Antibody Fv variants against a cyanobacterial histidine kinase

The target is a histidine kinase from Cyanophyceae, possibly a single domain of it: MSETAKLLYPSVEKLVNEIVAVNHAWKVASELFGEDSPLSISSRDLKTCLQVRLLRSYAPEQVYLIEDKESEGEPLYSLRLREPIGERLYAEHLPMRIAQEVFADKELELFKKI

The starting Fv, numbered sequentially along each of VH and VL: VH: QVQLQESGPGLVKPSETLSLTCTVSGFIDDKLKIHWVRQAPGKGLEWLGVISLKGRTHYNTPFTSRLTISVDTSKNQFSLKLSSVTAADTAVYYCARNRSGALDHWGQGTLVTVSS VL: EIVLTQSPDFQSVTPKEKVTITCRASQSVGKYLHWYQQKPDQSPKLLIKHASELESGIPSRFSGSGSGTDFTLTINSLEAEDAATYYCQQSYSAPFTFGQGTKLEIK

Predicted structure:
Amino acid sequence: MSETAKLLYPSVEKLVNEIVAVNHAWKVASELFGEDSPLSISSRDLKTCLQVRLLRSYAPEQVYLIEDKESEGEPLYSLRLREPIGERLYAEHLPMRIAQEVFADKELELFKKI
Amino acid sequence: QVQLQESGPGLVKPSETLSLTCTVSGFIDDKLKIHWVRQAPGKGLEWLGVISLKGRTHYNTPFTSRLTISVDTSKNQFSLKLSSVTAADTAVYYCARNRSGALDHWGQGTLVTVSS
Amino acid sequence: EIVLTQSPDFQSVTPKEKVTITCRASQSVGKYLHWYQQKPDQSPKLLIKHASELESGIPSRFSGSGSGTDFTLTINSLEAEDAATYYCQQSYSAPFTFGQGTKLEIK
């Protein structure tokens, strides 16, 4: 990321903290009102949007992808941090389907490099 | 299929705590969400709050300081406690199951009267 | 919070006639609006979910329509047993809210 681009975007820490907070709101809304409720859907979509922004801004230098082989639903990536933020090593999960819609195959291969 | 039944005392003194139980029987899945709704005599329906099987709650704003909803999953029992009651809390209290936003099954309701 | 306003508050109707009850939301609720029937001394009963979906076991003379802010419950040939109070309820956001109710009586 260029020095100018770094000044225009929130830090990796702020963006990850926002992703975590919105992911929690998504899970709460899903539990109380259902996965198909407007509150659940809007929170899920915002979380996904923030995760895409995190990858565009900070992958692969600070963030990378690992396949979550233990998911019971659709295939997921775990968004991993190269530098821990406190004790946190990741920024939640992103559906592989969405990542494949948003990023080119070559971009995704670059993001998977450890 | 699912059946809900409210129970509790019919009479509560002012300033005391109203305590009710909703017992759920029949088919129960892990997505069960129980809502509490009340209806003052001759009045409309008022939503009080919701609880999941994991015990997470959301209360209607006027009740956040006085209302506690809880669950005992070993007994499939949901409890409602409303503290510091007044005559304005006299109502029929219902528990109901939520499916996709709709309350598709209701208990029979229990009348609670707040009176000296 | 989303306010639901029903119209009319009360209606006295002749059997076999068509009855229309409206519910207006203070902001869009999409299709997350549901209709209930409540007879005296009974629990509410779900009639219509998601604006227009008839609940299983409900007579086909009941129908619902609308989206966004304006919703209608229709009874296409009123029967004596339809004398009741009718409520709309939104599940678009918490808190869930109900309309003030519409009481139908038979002439």

Nothing here has been assayed; all structures and effects on binding are a model's predictions.

Step 1. VH R56 lies against target V28, E31 and L32, forming a salt bridge with E31, while VH S100 hydrogen-bonds to target D36. What does VH R56K/S100R do?

Result: It comes out behind in the prediction, so the starting Fv remains the working design. No reliable pose emerges. Losing serine's short hydrogen bond may matter, but either mutation could be responsible.

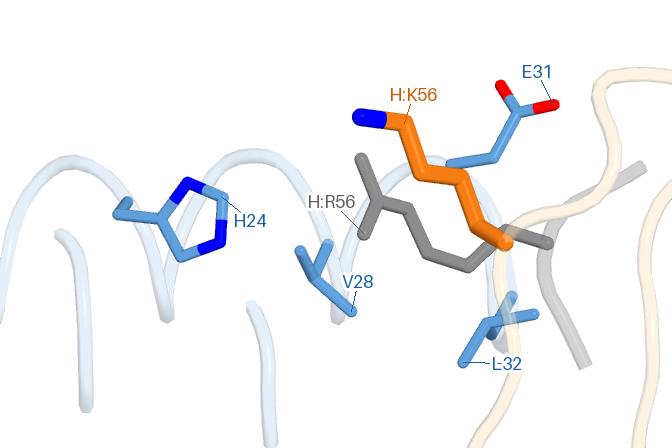
VH R56K beside target V28, E31 and L32, with the old side chain gray, the new one orange and the target's residues blue. These views use one predicted model apiece and draw its polar contacts as dashes; the description keeps to bonds found in a majority of the models.

Step 2. VH K31 has no consistent target contact, and VL S93 only grazes target L39. How does VH K31H with VL S93L fare?

Result: The calculation disfavors the pair, and it is dropped. The modelled placement is uncertain, and the sparse original contacts do not explain why.

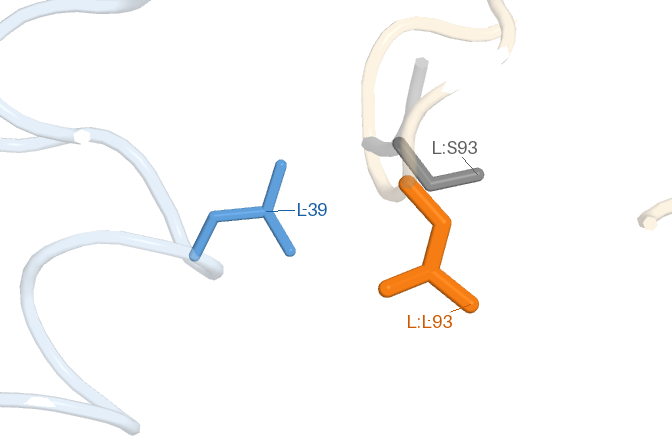
VL S93L near target L39.

Step 3. VL Y32 rests on target P38, and VL A94 on target F33. What follows from VL Y32L/A94S?

Result: The change is predicted to be harmful and is set aside. The model cannot place this variant securely. Proline may prefer a flat aromatic partner, or serine's hydroxyl may suit phenylalanine poorly.

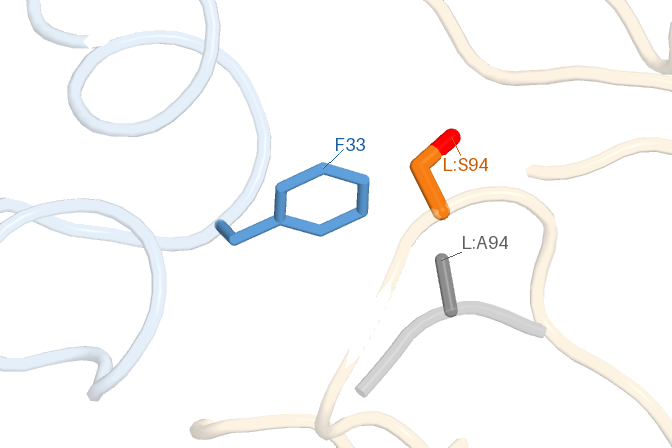
VL A94S next to target F33.

Step 4. VH K33 contacts target L32 and F33, while VH T57 brushes that same leucine. Does VH K33H/T57V help or hurt?

Result: It falls behind the working design in the prediction, with no dependable pose. A rigid histidine ring may fit poorly here, though the valine could also contribute.

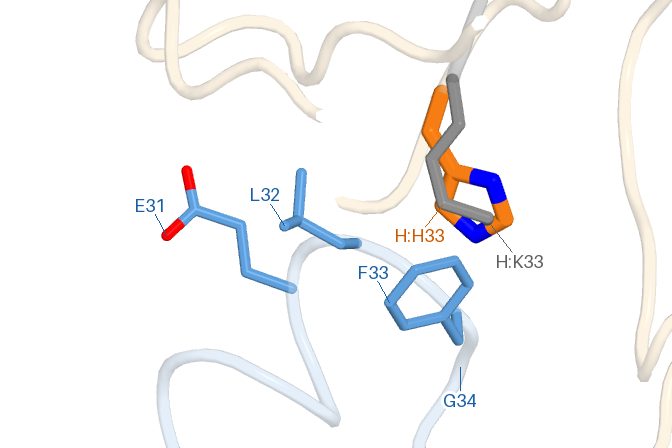
VH K33H among target E31, L32 and F33.

Step 5. VH T57 and VL S93 make only glancing contact with target L32 and L39, respectively. What about VH T57R with VL S93T?

Result: This pair is disfavored by the calculation and is not kept. The binding geometry is unresolved, and such marginal contacts offer no clear cause.

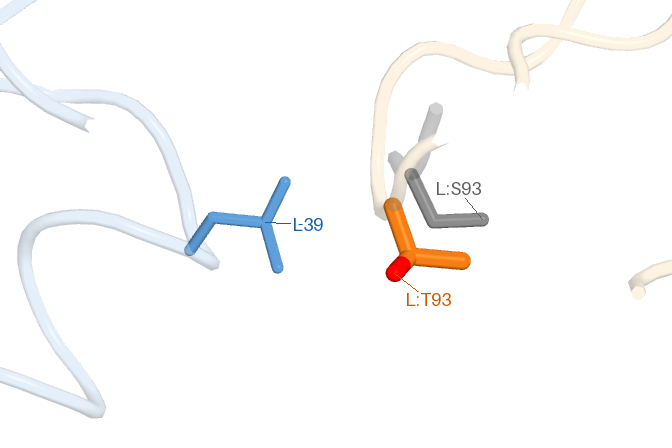
VL S93T beside target L39.

Step 6. VH S52 sits against target E31 and hydrogen-bonds to it, and VL Y92 leans on target P38. How does VH S52T with VL Y92R compare?

Result: The prediction puts it behind, leaving the working design unchanged. There is no trustworthy pose to inspect. Threonine's extra methyl might disturb the hydrogen bond, while arginine removes an aromatic face from beside the proline.

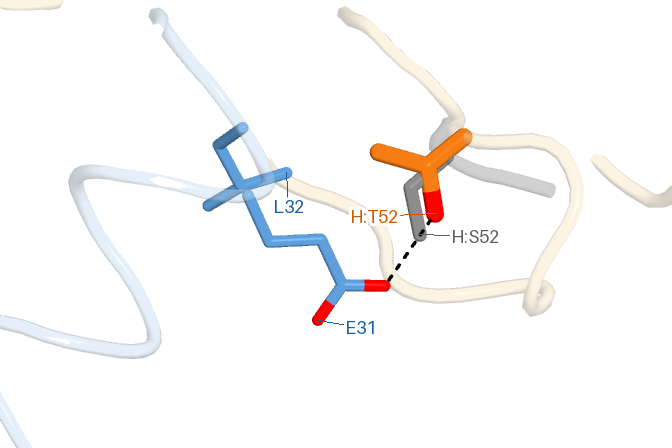
VH S52T near target E31 and L32.

Step 7. VH H58 touches target F33, and VH S52 bonds to target E31. What happens with two tyrosines, VH S52Y/H58Y?

Result: They are predicted to be harmful and are discarded. The Fv finds no convincing position. Crowding is plausible, particularly where a large ring replaces the small serine.

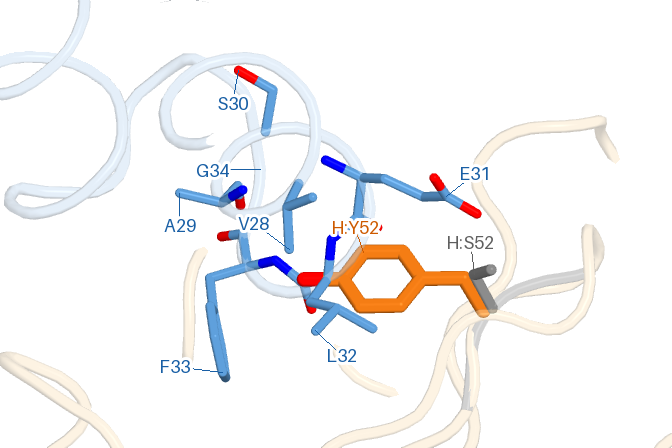
VH S52Y laid onto the working design's pose, with target V28 through G34.

Step 8. With VH S52 hydrogen-bonded to target E31 and VH T57 skimming target L32, what is the effect of VH S52K/T57I?

Result: The calculation favors the working design over this variant, whose pose is uncertain. Lysine complements glutamate in charge, but may be too long for a spot that serine already spans.

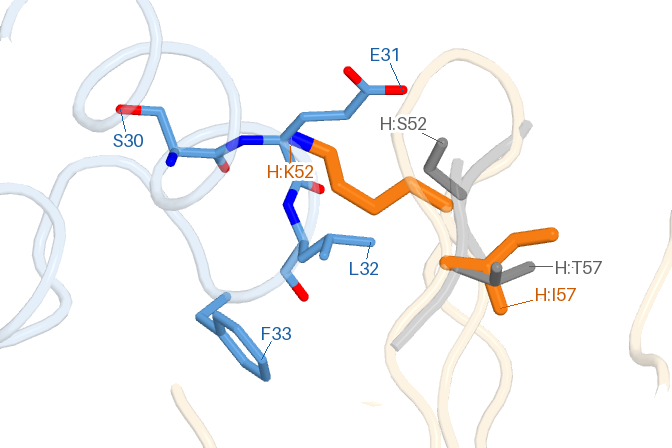
VH S52K/T57I overlaid on the working design's pose, near target E31, L32 and F33.

Step 9. Target E31 takes a hydrogen bond from VH S52 and a salt bridge from VH R56. How does VH S52Y/R56H perform?

Result: It comes out behind in the prediction and is left out. No firm pose is available, but disturbing both polar partners of the glutamate at once is a possible cause.

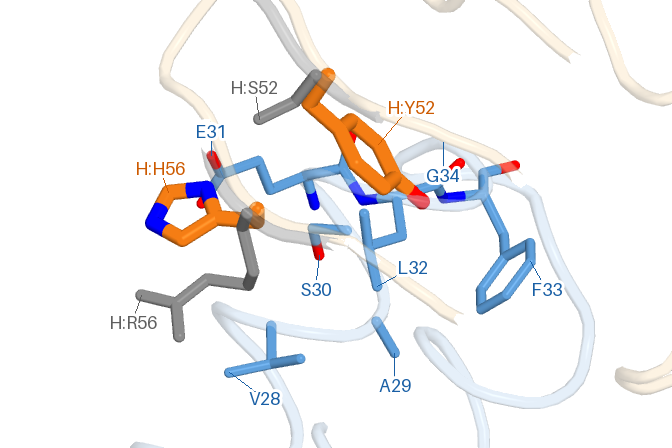
VH S52Y/R56H placed on the working design's pose, with target V28 through G34.

Step 10. VH R56 spans target V28, E31 and L32, and VL F96 meets target F33. What does VH R56K with VL F96Y bring?

Result: Harm is predicted, so neither mutation stays. The complex is not modelled reliably. An added hydroxyl may be unwelcome at a nonpolar contact, or lysine may cover the target helix less well.

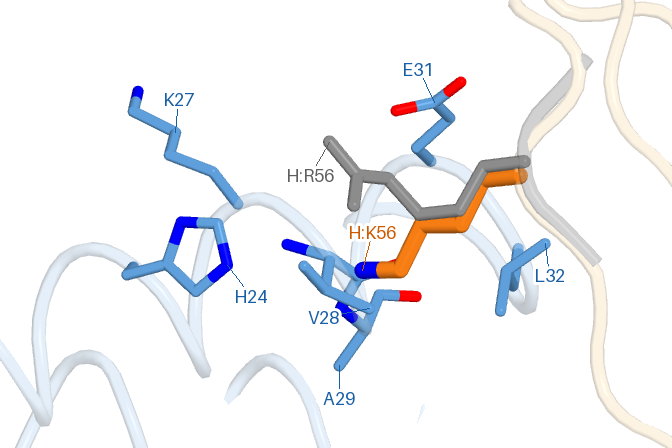
VH R56K superimposed on the working design's pose, beside target V28, E31 and L32.

Step 11. VH S52 bonds to target E31, and VL Y32 lies on target P38. How do VH S52T and VL Y32F fare together?

Result: The pair is disfavored by the calculation and dropped, with its pose in doubt. Adding a methyl and removing a hydroxyl are small changes, which suggests that at least one position is sensitive to fine detail.

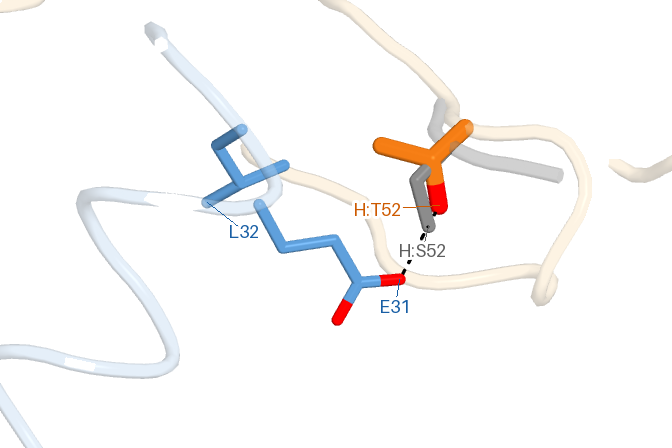
VH S52T alongside target E31 and L32.

Step 12. VH R56 covers target V28, E31 and L32 and pairs with the glutamate's charge, whereas VH R99 has no lasting target contact. What comes of VH R56V/R99E?

Result: It comes out ahead in the prediction and becomes the working design. VH V56 touches the same target residues, VH K54 takes over the salt bridge to target E31, and VH K33 loses contact with target F33. A compact hydrophobic side chain seems sufficient on this helix when a neighbor supplies the charge. VH E99 makes no steady contact, but an indirect contribution cannot be excluded.

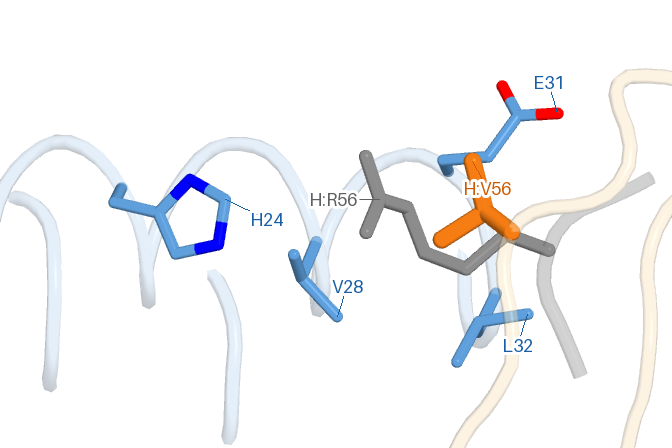
VH R56V with target V28, E31 and L32.

Step 13. VH H58 now only grazes target L32, and VH G101 has no regular target partner. Does VH H58L/G101H help or hurt?

Result: The pair is predicted to be helpful and is carried forward. VH L58 lies against target L32 and F33, and VH H101 reaches target F33 and S37, although VL A94 loses its contact with F33. Leucine's nonpolar surface and a side chain where glycine had none probably cover this patch more fully; their shares cannot be separated.

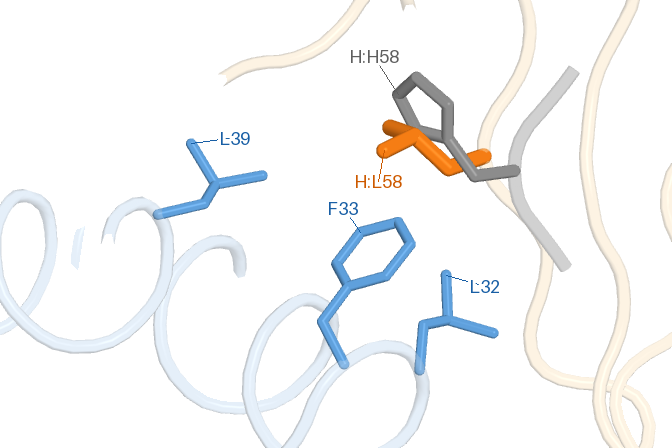
VH H58L near target L32, F33 and L39.

Step 14. VH S52 still hydrogen-bonds to target E31, and VL F96 presses against target F33. What about VH S52E with VL F96I?

Result: The prediction puts this variant far behind, and the working design stands. No credible pose is found. The new glutamate probably repels target E31, and isoleucine may fail to replace the contact between aromatic rings.

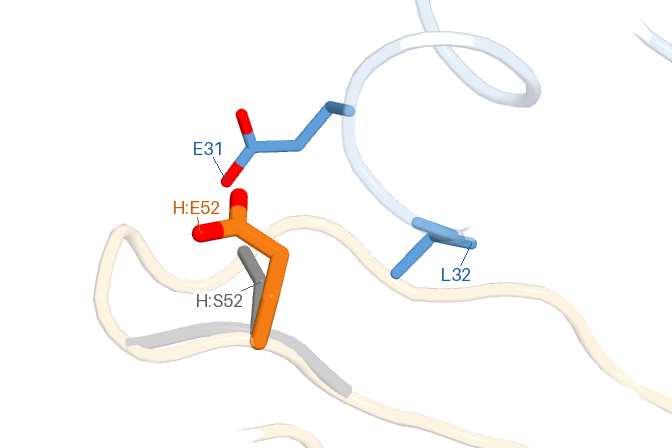
VH S52E laid onto the working design's pose, beside target E31 and L32.

Step 15. VH K33 rests on target L32, which VH N98 scarcely reaches. What does VH K33T/N98L do?

Result: The calculation favors it, and both mutations join the working design. VH T33 keeps the contact with target L32, while VH L98 and VH H35 now meet target F33. VH H101 leaves that ring to touch and hydrogen-bond with target D36, and VH L58 loses target L32. Trading a charge and an amide for less polar groups likely suits the hydrophobic patch, though neither mutation is tested alone.

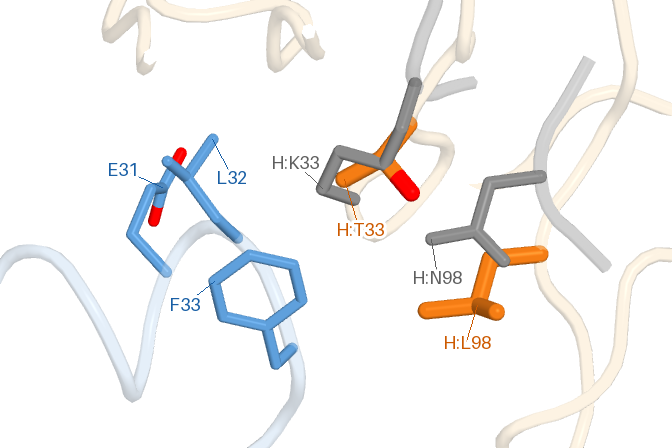
VH K33T/N98L with target E31, L32 and F33.

Step 16. VH H35 touches target F33, and VH V50 contacts both target L32 and F33. How does VH H35L/V50W compare?

Result: It is predicted to be very harmful and is rejected. The model settles on no reliable pose. Tryptophan may overfill the space around the target side chains, or the histidine may have a shaping role that leucine cannot fill.

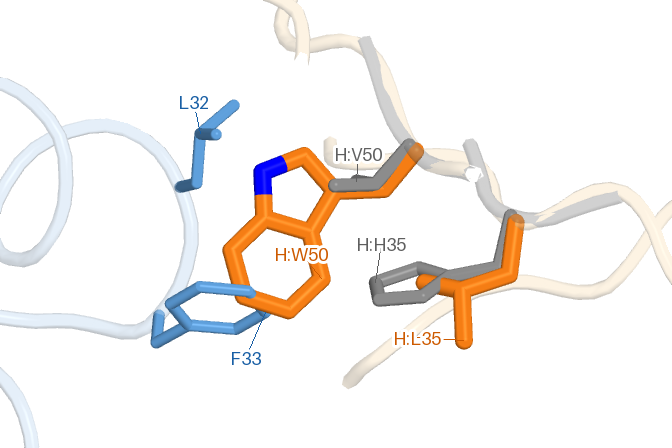
VH H35L/V50W overlaid on the working design's pose, next to target L32 and F33.

Step 17. VL Y32 and VL Y92 both lie against target P38. What is the effect of VL Y32W/Y92F?

Result: The change is predicted to be harmless but brings no clear gain, so the tyrosines stay. Both new rings still meet target P38, while VL A94 loses a contact with target F33 that it had regained. Aromatic surface appears to matter more than the hydroxyls in this combination.

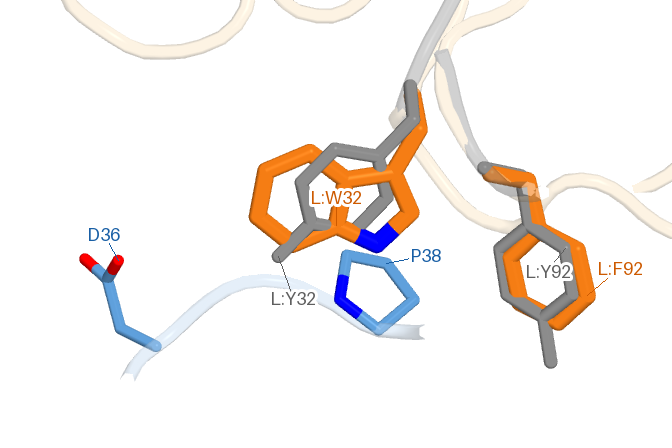
VL Y32W/Y92F near target D36 and P38.

The best design overall is that of step 15, carrying VH K33T/R56V/H58L/N98L/R99E/G101H with VL unchanged. It comes out far ahead of the start in the prediction, and its interface is modelled with confidence.

Its sequence is: VH: QVQLQESGPGLVKPSETLSLTCTVSGFIDDKLTIHWVRQAPGKGLEWLGVISLKGVTLYNTPFTSRLTISVDTSKNQFSLKLSSVTAADTAVYYCARLESHALDHWGQGTLVTVSS VL: EIVLTQSPDFQSVTPKEKVTITCRASQSVGKYLHWYQQKPDQSPKLLIKHASELESGIPSRFSGSGSGTDFTLTINSLEAEDAATYYCQQSYSAPFTFGQGTKLEIK

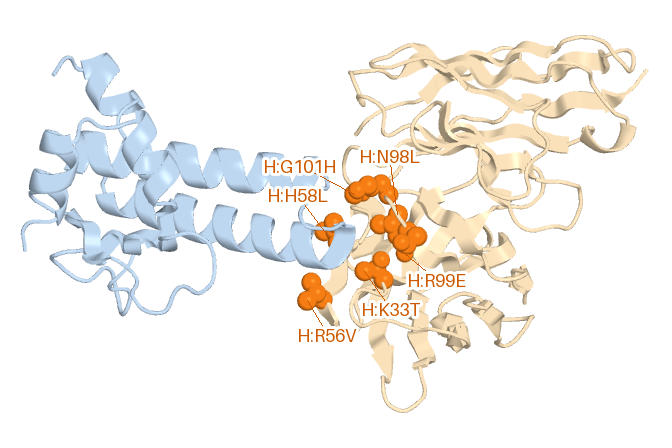
The whole final complex, with the target pale blue, the Fv pale orange and the side chains that differ from the start as orange spheres.

Against this target, the predictions favor a close, largely nonpolar fit around its helical residues V28, L32 and F33. Compact side chains at VH T33, V50 and V56 meet target L32, while VH H35, V50, L58 and L98 join VL A94 and F96 around target F33. Polar partners serve the acidic residues: a small VH S52 and a positive VH K54 for target E31, and VH H101 for target D36 in the adjoining loop. Target P38 is matched by aromatic rings at VL 32 and 92.

The predictions argue against enlarging VH S52, especially with an acid, against combining a bulky VH 50 with loss of VH H35, and against replacing VL F96 or removing the rings beside target P38. Every mutation is made as part of a pair, so these preferences for individual positions remain inferences.